The target is a DUF952 domain-containing protein from a Chloroflexota bacterium.

Target sequence: MADITYHGVPQPYWNALAPAEPYVPPDFEREGFIHCTDGSEAISIILTQYHKEDAGEWLVLSIDKSRIAAPVKYEDPAGIFPHVYGPLNRDAIVDVKPIGRASDGTFLLPG

Starting nanobody, numbered sequentially along its chain: QVQLQESGGGLVQPGGSLRLSCAASGTSGQPVLLGWYRQAPGKERELVASIIFRGTTKYAESVEGRFTISRDNVKNTLYLQMNSLKPEDTAMYYCRDEYKMSWGQGTQVTVSS

Predicted structure:
Amino acid sequence: MADITYHGVPQPYWNALAPAEPYVPPDFEREGFIHCTDGSEAISIILTQYHKEDAGEWLVLSIDKSRIAAPVKYEDPAGIFPHVYGPLNRDAIVDVKPIGRASDGTFLLPG
Amino acid sequence: QVQLQESGGGLVQPGGSLRLSCAASGTSGQPVLLGWYRQAPGKERELVASIIFRGTTKYAESVEGRFTISRDNVKNTLYLQMNSLKPEDTAMYYCRDEYKMSWGQGTQVTVSS
């Protein structure tokens, strides 16, 4: 079984990236790592909590942790938020899907 | 930005109880994973308890059985019920949003006779 973690990104931001370049999220320069979340239910709750008010379409990246080239570190006490300390190699991204939203902006479980 | 504000600290005698609260703002609900930490003078900050959105909890060995972490999703508030307090529980207590890695300002707990 692949060992999957998830990352949300606005669709317009993703679509503007050069697909051959390693992925960095919009806040990467400020934070220095990529936020990831283990668990499909957890990623929808995370996006709702921090991005409910951010209008528009979002994508969820499914990331195979075994393929990540940059250092990965869990810094939370529950071991559910791996931090990727560097740009994310594209071959670690094994799926990219839209995430649905309720009319109030709540992010739904990934289908 | 998630903003965290702790309250409920104070001076209490050994064997007493306190209930700490952490109010979160700047989010549409309680963060997925919250933690209570403490820092005694001259020591490093240490995890006391954590809770995830489904209610699974983790406690430091030194407080297990005496402290209870809980959350009220209606009030967007994290609690730490501290019973059977001991002088070694004296510390500044902080709540933390583990996803954003952000801290509150802390609330002082002092246990002394």

The structures here are computer models, so every effect on binding is a prediction rather than a measurement.

The binder's Phe53, in CDR2, rests against the target's helical residues Glu41, Ala42 and Ile45. Is the F53L mutant predicted to bind better or worse than the starting design, which serves as the reference?

Neither; predicted binding is about the same, and the reference stays. Leucine keeps only the contact with Ile45, while the binder's Lys100 gains a salt bridge to target Glu31. The ring may be dispensable, or the new bridge may offset its loss.

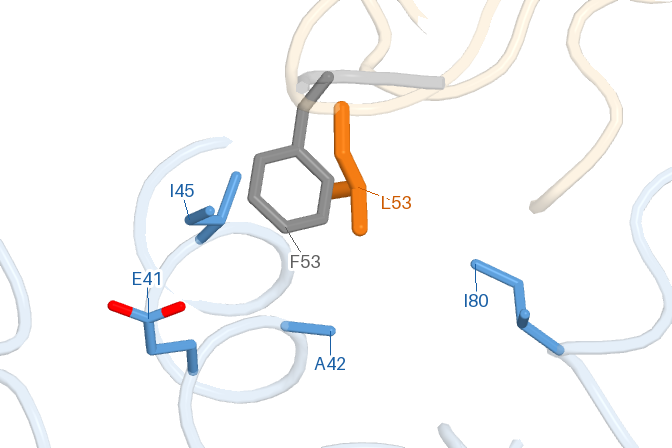
F53L beside target Glu41, Ala42, Ile45 and Ile80, with the old side chain in gray, the new one in orange and target residues in blue. The close-ups each come from a single predicted structure, whose polar contacts are dashed; the text follows the consensus of the predictions, so the two can differ.

In CDR1, the binder's Gln30 hydrogen-bonds through its backbone to target Gln49. Can Q30M be regarded as beneficial for engaging the target?

Yes, it is predicted to be beneficial, and this mutant becomes the reference. Methionine keeps the backbone bond. Binder Gly29 adds another to Gln49 and binder Pro31 settles against that residue, although binder Tyr99 loses a backbone bond to target His35. Methionine makes no new contact itself, so it may help by changing how the loop sits.

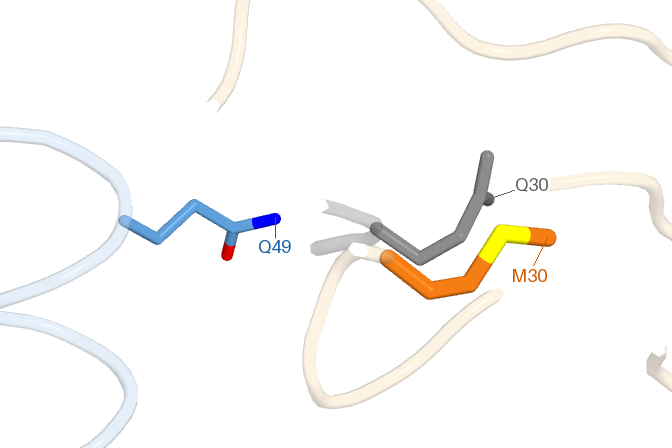
Q30M beside target Gln49.

The binder's Met30 now supplies that backbone bond to target Gln49. Is the M30I mutant worth pursuing for binding?

No, it is predicted to bind worse and is set aside. Isoleucine only grazes target Ile45 and Gln49, and the backbone bonds from binder positions 29 and 30 both disappear. Unlike glutamine and methionine, isoleucine branches next to the backbone, which may hinder the loop shape that makes those bonds.

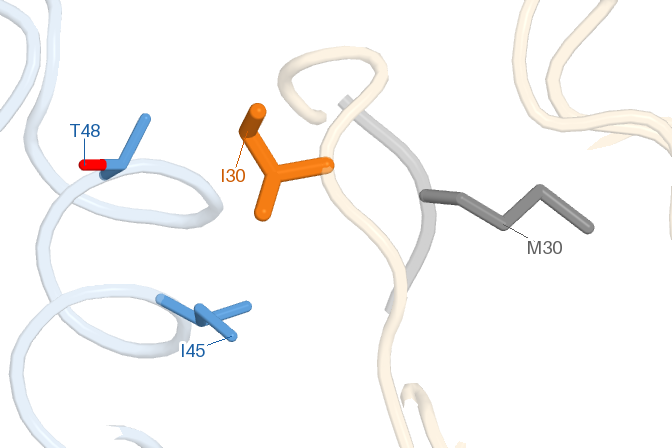
M30I near target Ile45 and Thr48, with the earlier binder overlaid on the new pose.

Leu33, in the binder's CDR1, nestles among the target's loop residues Asp76, Pro77, Ala78, Ile80 and Phe81. Is L33I bad news for binding?

Yes, the model predicts a large drop, so leucine stays. Isoleucine reaches only Ala78 and Phe81, and the binder's Val2, Thr27 and Pro31 lose contacts around target Gln49 and Tyr50. The two side chains are equally large and similarly hydrophobic, so this site appears to select for shape.

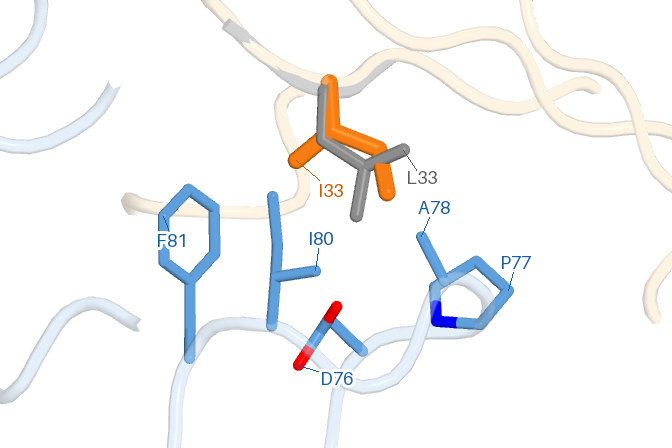
L33I among target Asp76, Pro77, Ala78, Ile80 and Phe81.

The binder's Ser28, in CDR1, touches target Thr48 and shares a backbone-to-backbone hydrogen bond with target Gln49. Would S28E bind better or worse than the reference?

Neither; the prediction is about level, and serine is retained. Glutamate keeps both interactions, lies along target Gln49 and Lys52, and forms a salt bridge with the lysine. It also approaches the target's negatively charged Glu53, and binder Pro31 slips off Gln49. The gains and costs probably cancel.

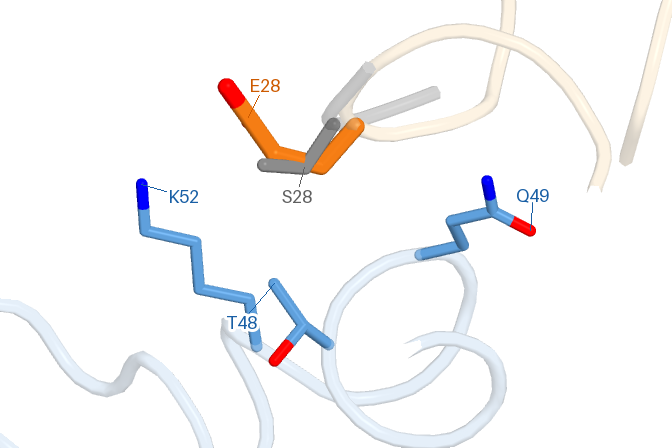
S28E beside target Thr48, Gln49 and Lys52.

In CDR3, the binder's Tyr99 sits against target His35, Ile46, Tyr50 and Phe81. Does Y99L count as beneficial?

No, it is predicted to be severely detrimental and is dropped. The model cannot place this mutant reliably, so its new contacts are unknown. A broad aromatic ring plausibly bridges these mostly aromatic neighbors in a way the smaller leucine cannot.

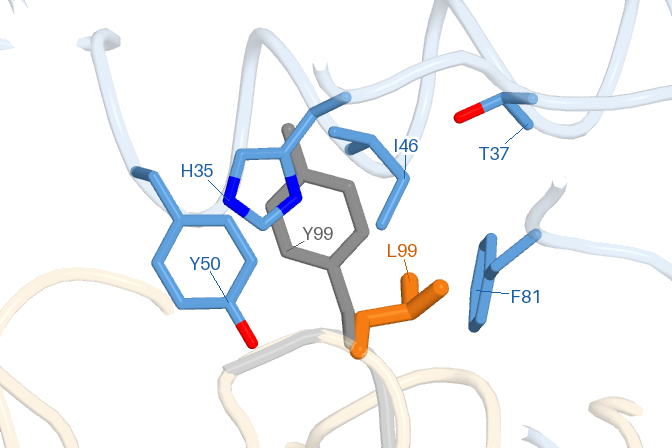
Y99L overlaid on the earlier design's pose, with target His35, Thr37, Ile46, Tyr50 and Phe81.

Next door in CDR3, the binder's Glu98 leans on target Pro77. Is E98A worth taking further?

No, it is expected to bind far worse, and glutamate stays. Alanine still touches Pro77, and binder Ser28 gains a backbone bond to target Gln49. However, binder Thr27 and Pro31 part from Gln49, and binder Val32 from target Phe81. The local contact does not explain so large a loss; glutamate may help hold the binder's loops in position.

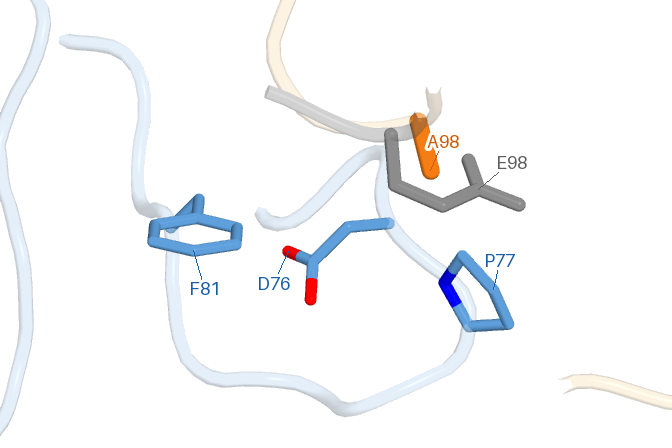
E98A near target Asp76, Pro77 and Phe81.

The binder's Arg54, in CDR2, forms a salt bridge with target Glu41. Does R54F spell trouble for binding?

Yes, predicted binding falls steeply, so the reference is unchanged. Phenylalanine finds no lasting contact with the target. Binder Phe53 also leaves Glu41, and binder Gly29 loses its bond to target Gln49. An uncharged ring cannot replace the ion pair, which probably anchors this edge of the interface.

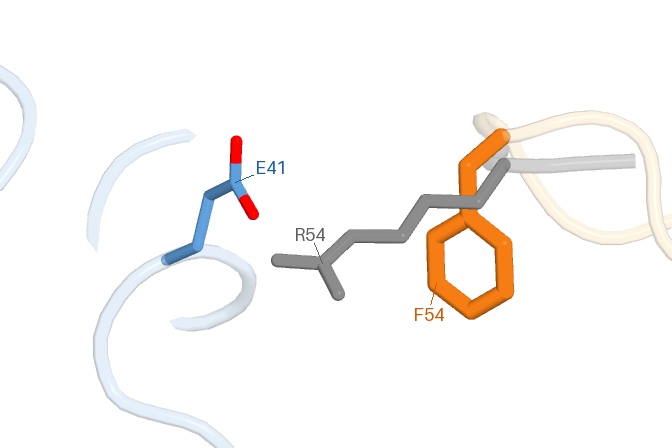
R54F near target Glu41.

Binder Ser28 meets target Thr48 and Gln49, binder Phe53 covers target Glu41, Ala42 and Ile45, and binder Lys100, in CDR3, lies against target Tyr50. Does a mutant combining S28Y, F53Y and K100M bind better or worse?

Better; predicted binding improves, and all three substitutions enter the reference. Tyr28 keeps the backbone bond, stretches along target Thr48, Gln49, Lys52 and Glu53, and hydrogen-bonds to Glu53. Tyr53 retains the old ring's contacts and adds a hydrogen bond to Glu41. Met100 still meets Tyr50, now without a charge. Tyrosine's pairing of a flat ring with a hydroxyl plausibly suits both glutamate-edged patches, but no single substitution can take the credit.

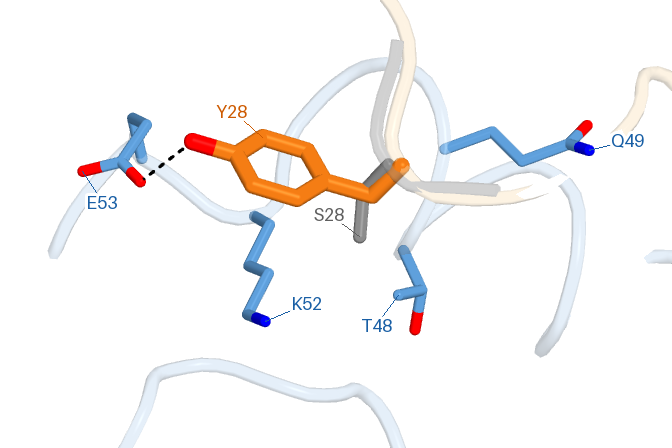
S28Y beside target Thr48, Gln49, Lys52 and Glu53.

Binder Met30 bonds through its backbone to target Gln49, binder Pro31 brushes target Gln49 and Tyr50, and binder Thr56, in CDR2, has no consistent partner. Are M30I, P31L and T56W beneficial together?

No, the set is predicted to be detrimental and is not kept. Leu31 lies against Gln49, Trp56 reaches target Ala78, and binder Ile52 gains a contact with target Ile80. Yet Ile30 lacks the backbone bond, and binder Thr27 leaves Tyr50. M30I is a plausible contributor, given its earlier result alone, though the effects cannot be separated here.

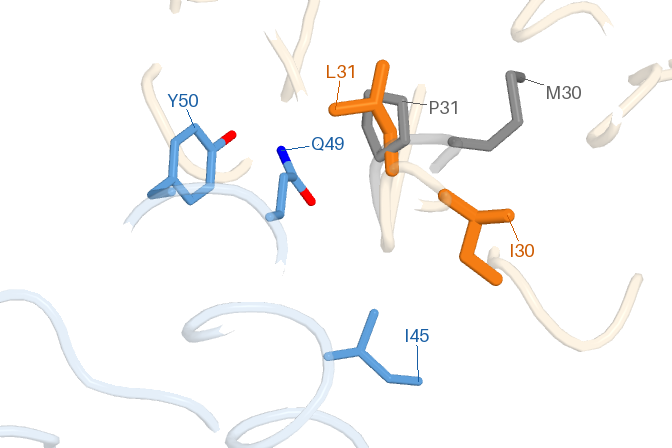
P31L and M30I near target Ile45, Gln49 and Tyr50.

Binder Met30 and Pro31 both sit by target Gln49, while binder Ile52, in CDR2, touches target Ala78. Is a mutant carrying M30I, P31L and I52T worth pursuing?

Not for binding, which is predicted to be about unchanged, so the reference stands. Leu31 contacts Gln49, but Thr52 only skims Ala78. Binder positions 28 and 30 lose their backbone bonds to Gln49, binder Thr27 leaves target Tyr50, and binder Tyr53 leaves target Ala42. The contacts do not explain why these losses are tolerated, and the cost of Ile30 may depend on its surroundings.

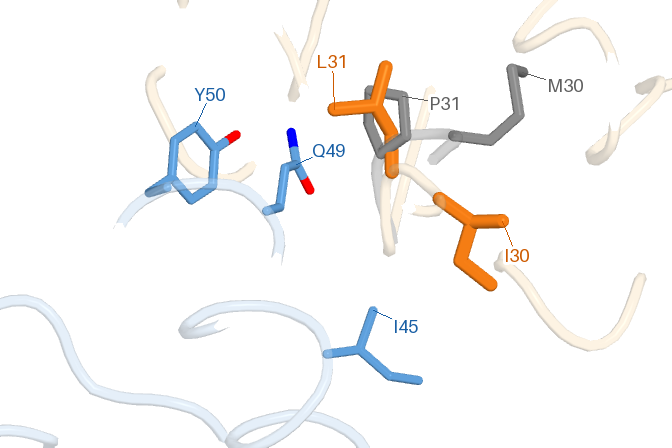
P31L and M30I in the I52T-containing mutant, near target Ile45, Gln49 and Tyr50.

Following Met30 and Pro31 in CDR1, the binder's Val32 fits against target Ile45, Ile46 and Phe81. Is the combination of M30I, P31L and V32A bad news?

Yes, it is bad news in the prediction, and it is discarded. Ile30 trades its backbone bond for contact with Ile45, and Leu31 meets target Gln49. Ala32 retains only Ile46 from valine's partners, while adding a backbone bond to Gln49. Binder Thr27 leaves target Tyr50 and bonds to the Gln49 backbone, and binder Tyr53 loses its bond to target Glu41. Thinner hydrophobic packing may contribute, but three substitutions share the result.

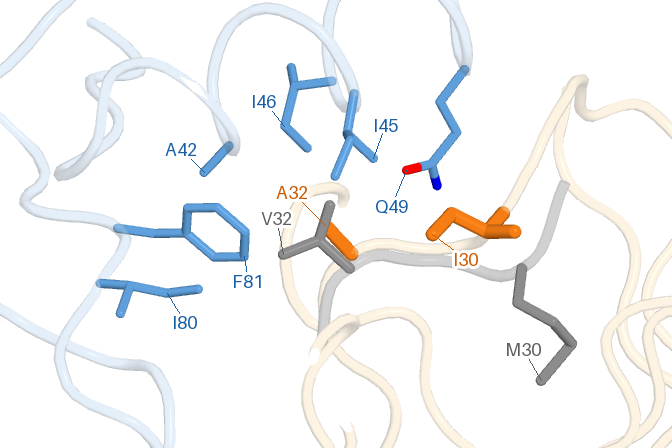
V32A and M30I with target Ala42, Ile45, Ile46, Gln49, Ile80 and Phe81.

Binder Pro31 lightly meets target Gln49 and Tyr50, binder Val32 occupies its hydrophobic patch, and binder Thr56 makes no regular contact. With Met30 left in place, how does a mutant carrying P31L, V32A and T56W compare with the reference?

It is predicted to bind worse, and the reference holds. Leu31 touches Gln49, Trp56 touches target Ala78, and Ala32 again has only target Ile46 and a backbone bond to Gln49. Binder Leu33 loses target Ile80, and binder Tyr53 loses its bond to target Glu41. The added bulk at positions 31 and 56 apparently does not make up for these losses.

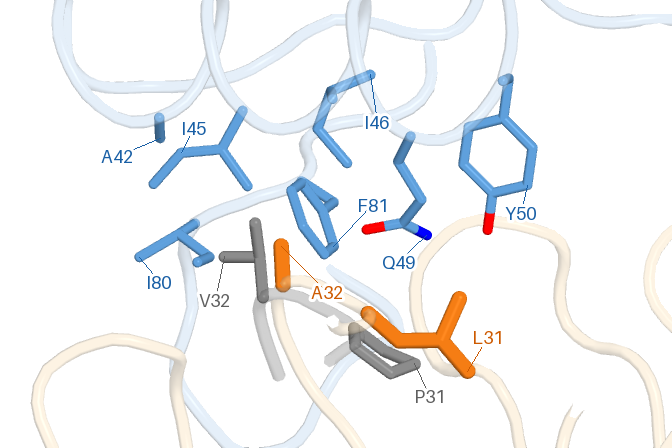
V32A and P31L with target Ala42, Ile45, Ile46, Gln49, Tyr50, Ile80 and Phe81.

Binder Val32 spans target Ile45, Ile46 and Phe81. Can V32A by itself be considered beneficial?

No, it is predicted to be detrimental, so valine remains. Alanine makes a backbone bond to target Gln49 but loses all three hydrophobic partners. As in both earlier Ala32 mutants, binder Tyr53 no longer bonds to target Glu41. Valine's methyl groups probably fill space that alanine leaves open, and this substitution could account for much of the predicted loss in those combinations.

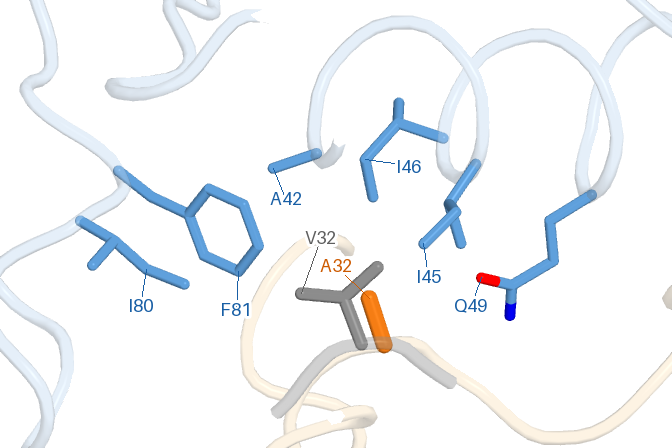
V32A with target Ala42, Ile45, Ile46, Gln49, Ile80 and Phe81.

Binder Pro31 skims target Gln49 and Tyr50, binder Tyr53 bonds to target Glu41 while covering Ala42 and Ile45, and binder Glu98 touches target Pro77 and Phe81. Is the P31L, Y53R and E98M mutant worth following up?

No, it is predicted to bind far worse and is left behind. Leu31 meets Tyr50, and Arg53 touches only Ile45, forming no salt bridge with Glu41. Met98 keeps Pro77 but exchanges Phe81 for target Asp76, and binder Met101 loses target Phe33. The blame cannot be assigned, although this and E98A both suggest that the binder's glutamate is hard to replace.

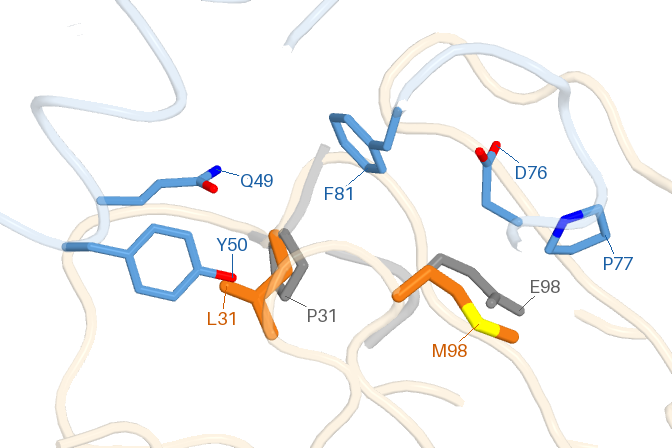
E98M and P31L with target Gln49, Tyr50, Asp76, Pro77 and Phe81.

The binder's Tyr28 runs along target Thr48, Gln49, Lys52 and Glu53, hydrogen-bonding to the Gln49 backbone and to Glu53. Is Y28R bad news for binding?

Yes, a large loss is predicted, and tyrosine stays. Arginine forms a salt bridge with target Asp104 but loses both hydrogen bonds. Of its former neighbors it keeps only Lys52, which is also positive, and binder Tyr53 leaves target Ala42. Repulsion and the lost backbone bond probably outweigh the new bridge; serine, glutamate and tyrosine could all make that bond.

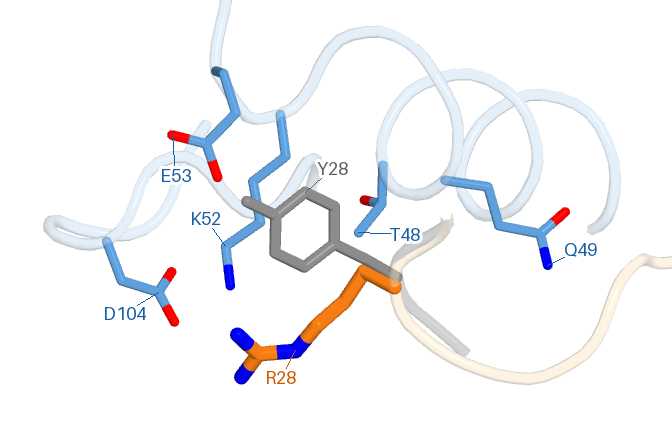
Y28R with target Thr48, Gln49, Lys52, Glu53 and Asp104.

The best design overall carries S28Y, Q30M, F53Y and K100M. It has a confidently modeled interface and is predicted to bind far better than the starting nanobody.

Final sequence: QVQLQESGGGLVQPGGSLRLSCAASGTYGMPVLLGWYRQAPGKERELVASIIYRGTTKYAESVEGRFTISRDNVKNTLYLQMNSLKPEDTAMYYCRDEYMMSWGQGTQVTVSS

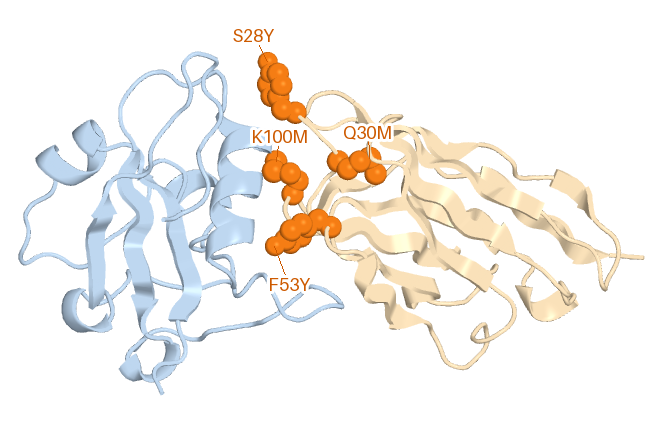
The final complex, with the target in pale blue, the binder in pale orange and the substituted side chains as orange spheres.

For this target, the predictions favor a closely fitted hydrophobic center. In the binder, that means valine at 32 against target Ile45, Ile46 and Phe81, leucine at 33 against the target loop around Pro77, and tyrosine at 99 among target His35, Ile46, Tyr50 and Phe81. Around that center, they favor binder Arg54 paired with target Glu41, Glu98 left in place, and a CDR1 backbone that hydrogen-bonds to target Gln49, helped by methionine at 30. Tyrosines at binder positions 28 and 53, each reaching a target glutamate, are supported as a set with Met100.

The predictions argue against shrinking binder residues 32 or 99, putting isoleucine at 33 or, less consistently, at 30, removing the charge at 54 or 98, and placing arginine at 28 beside target Lys52. An extra salt bridge or hydrophobic contact offers little predicted benefit when it disturbs the fit already there.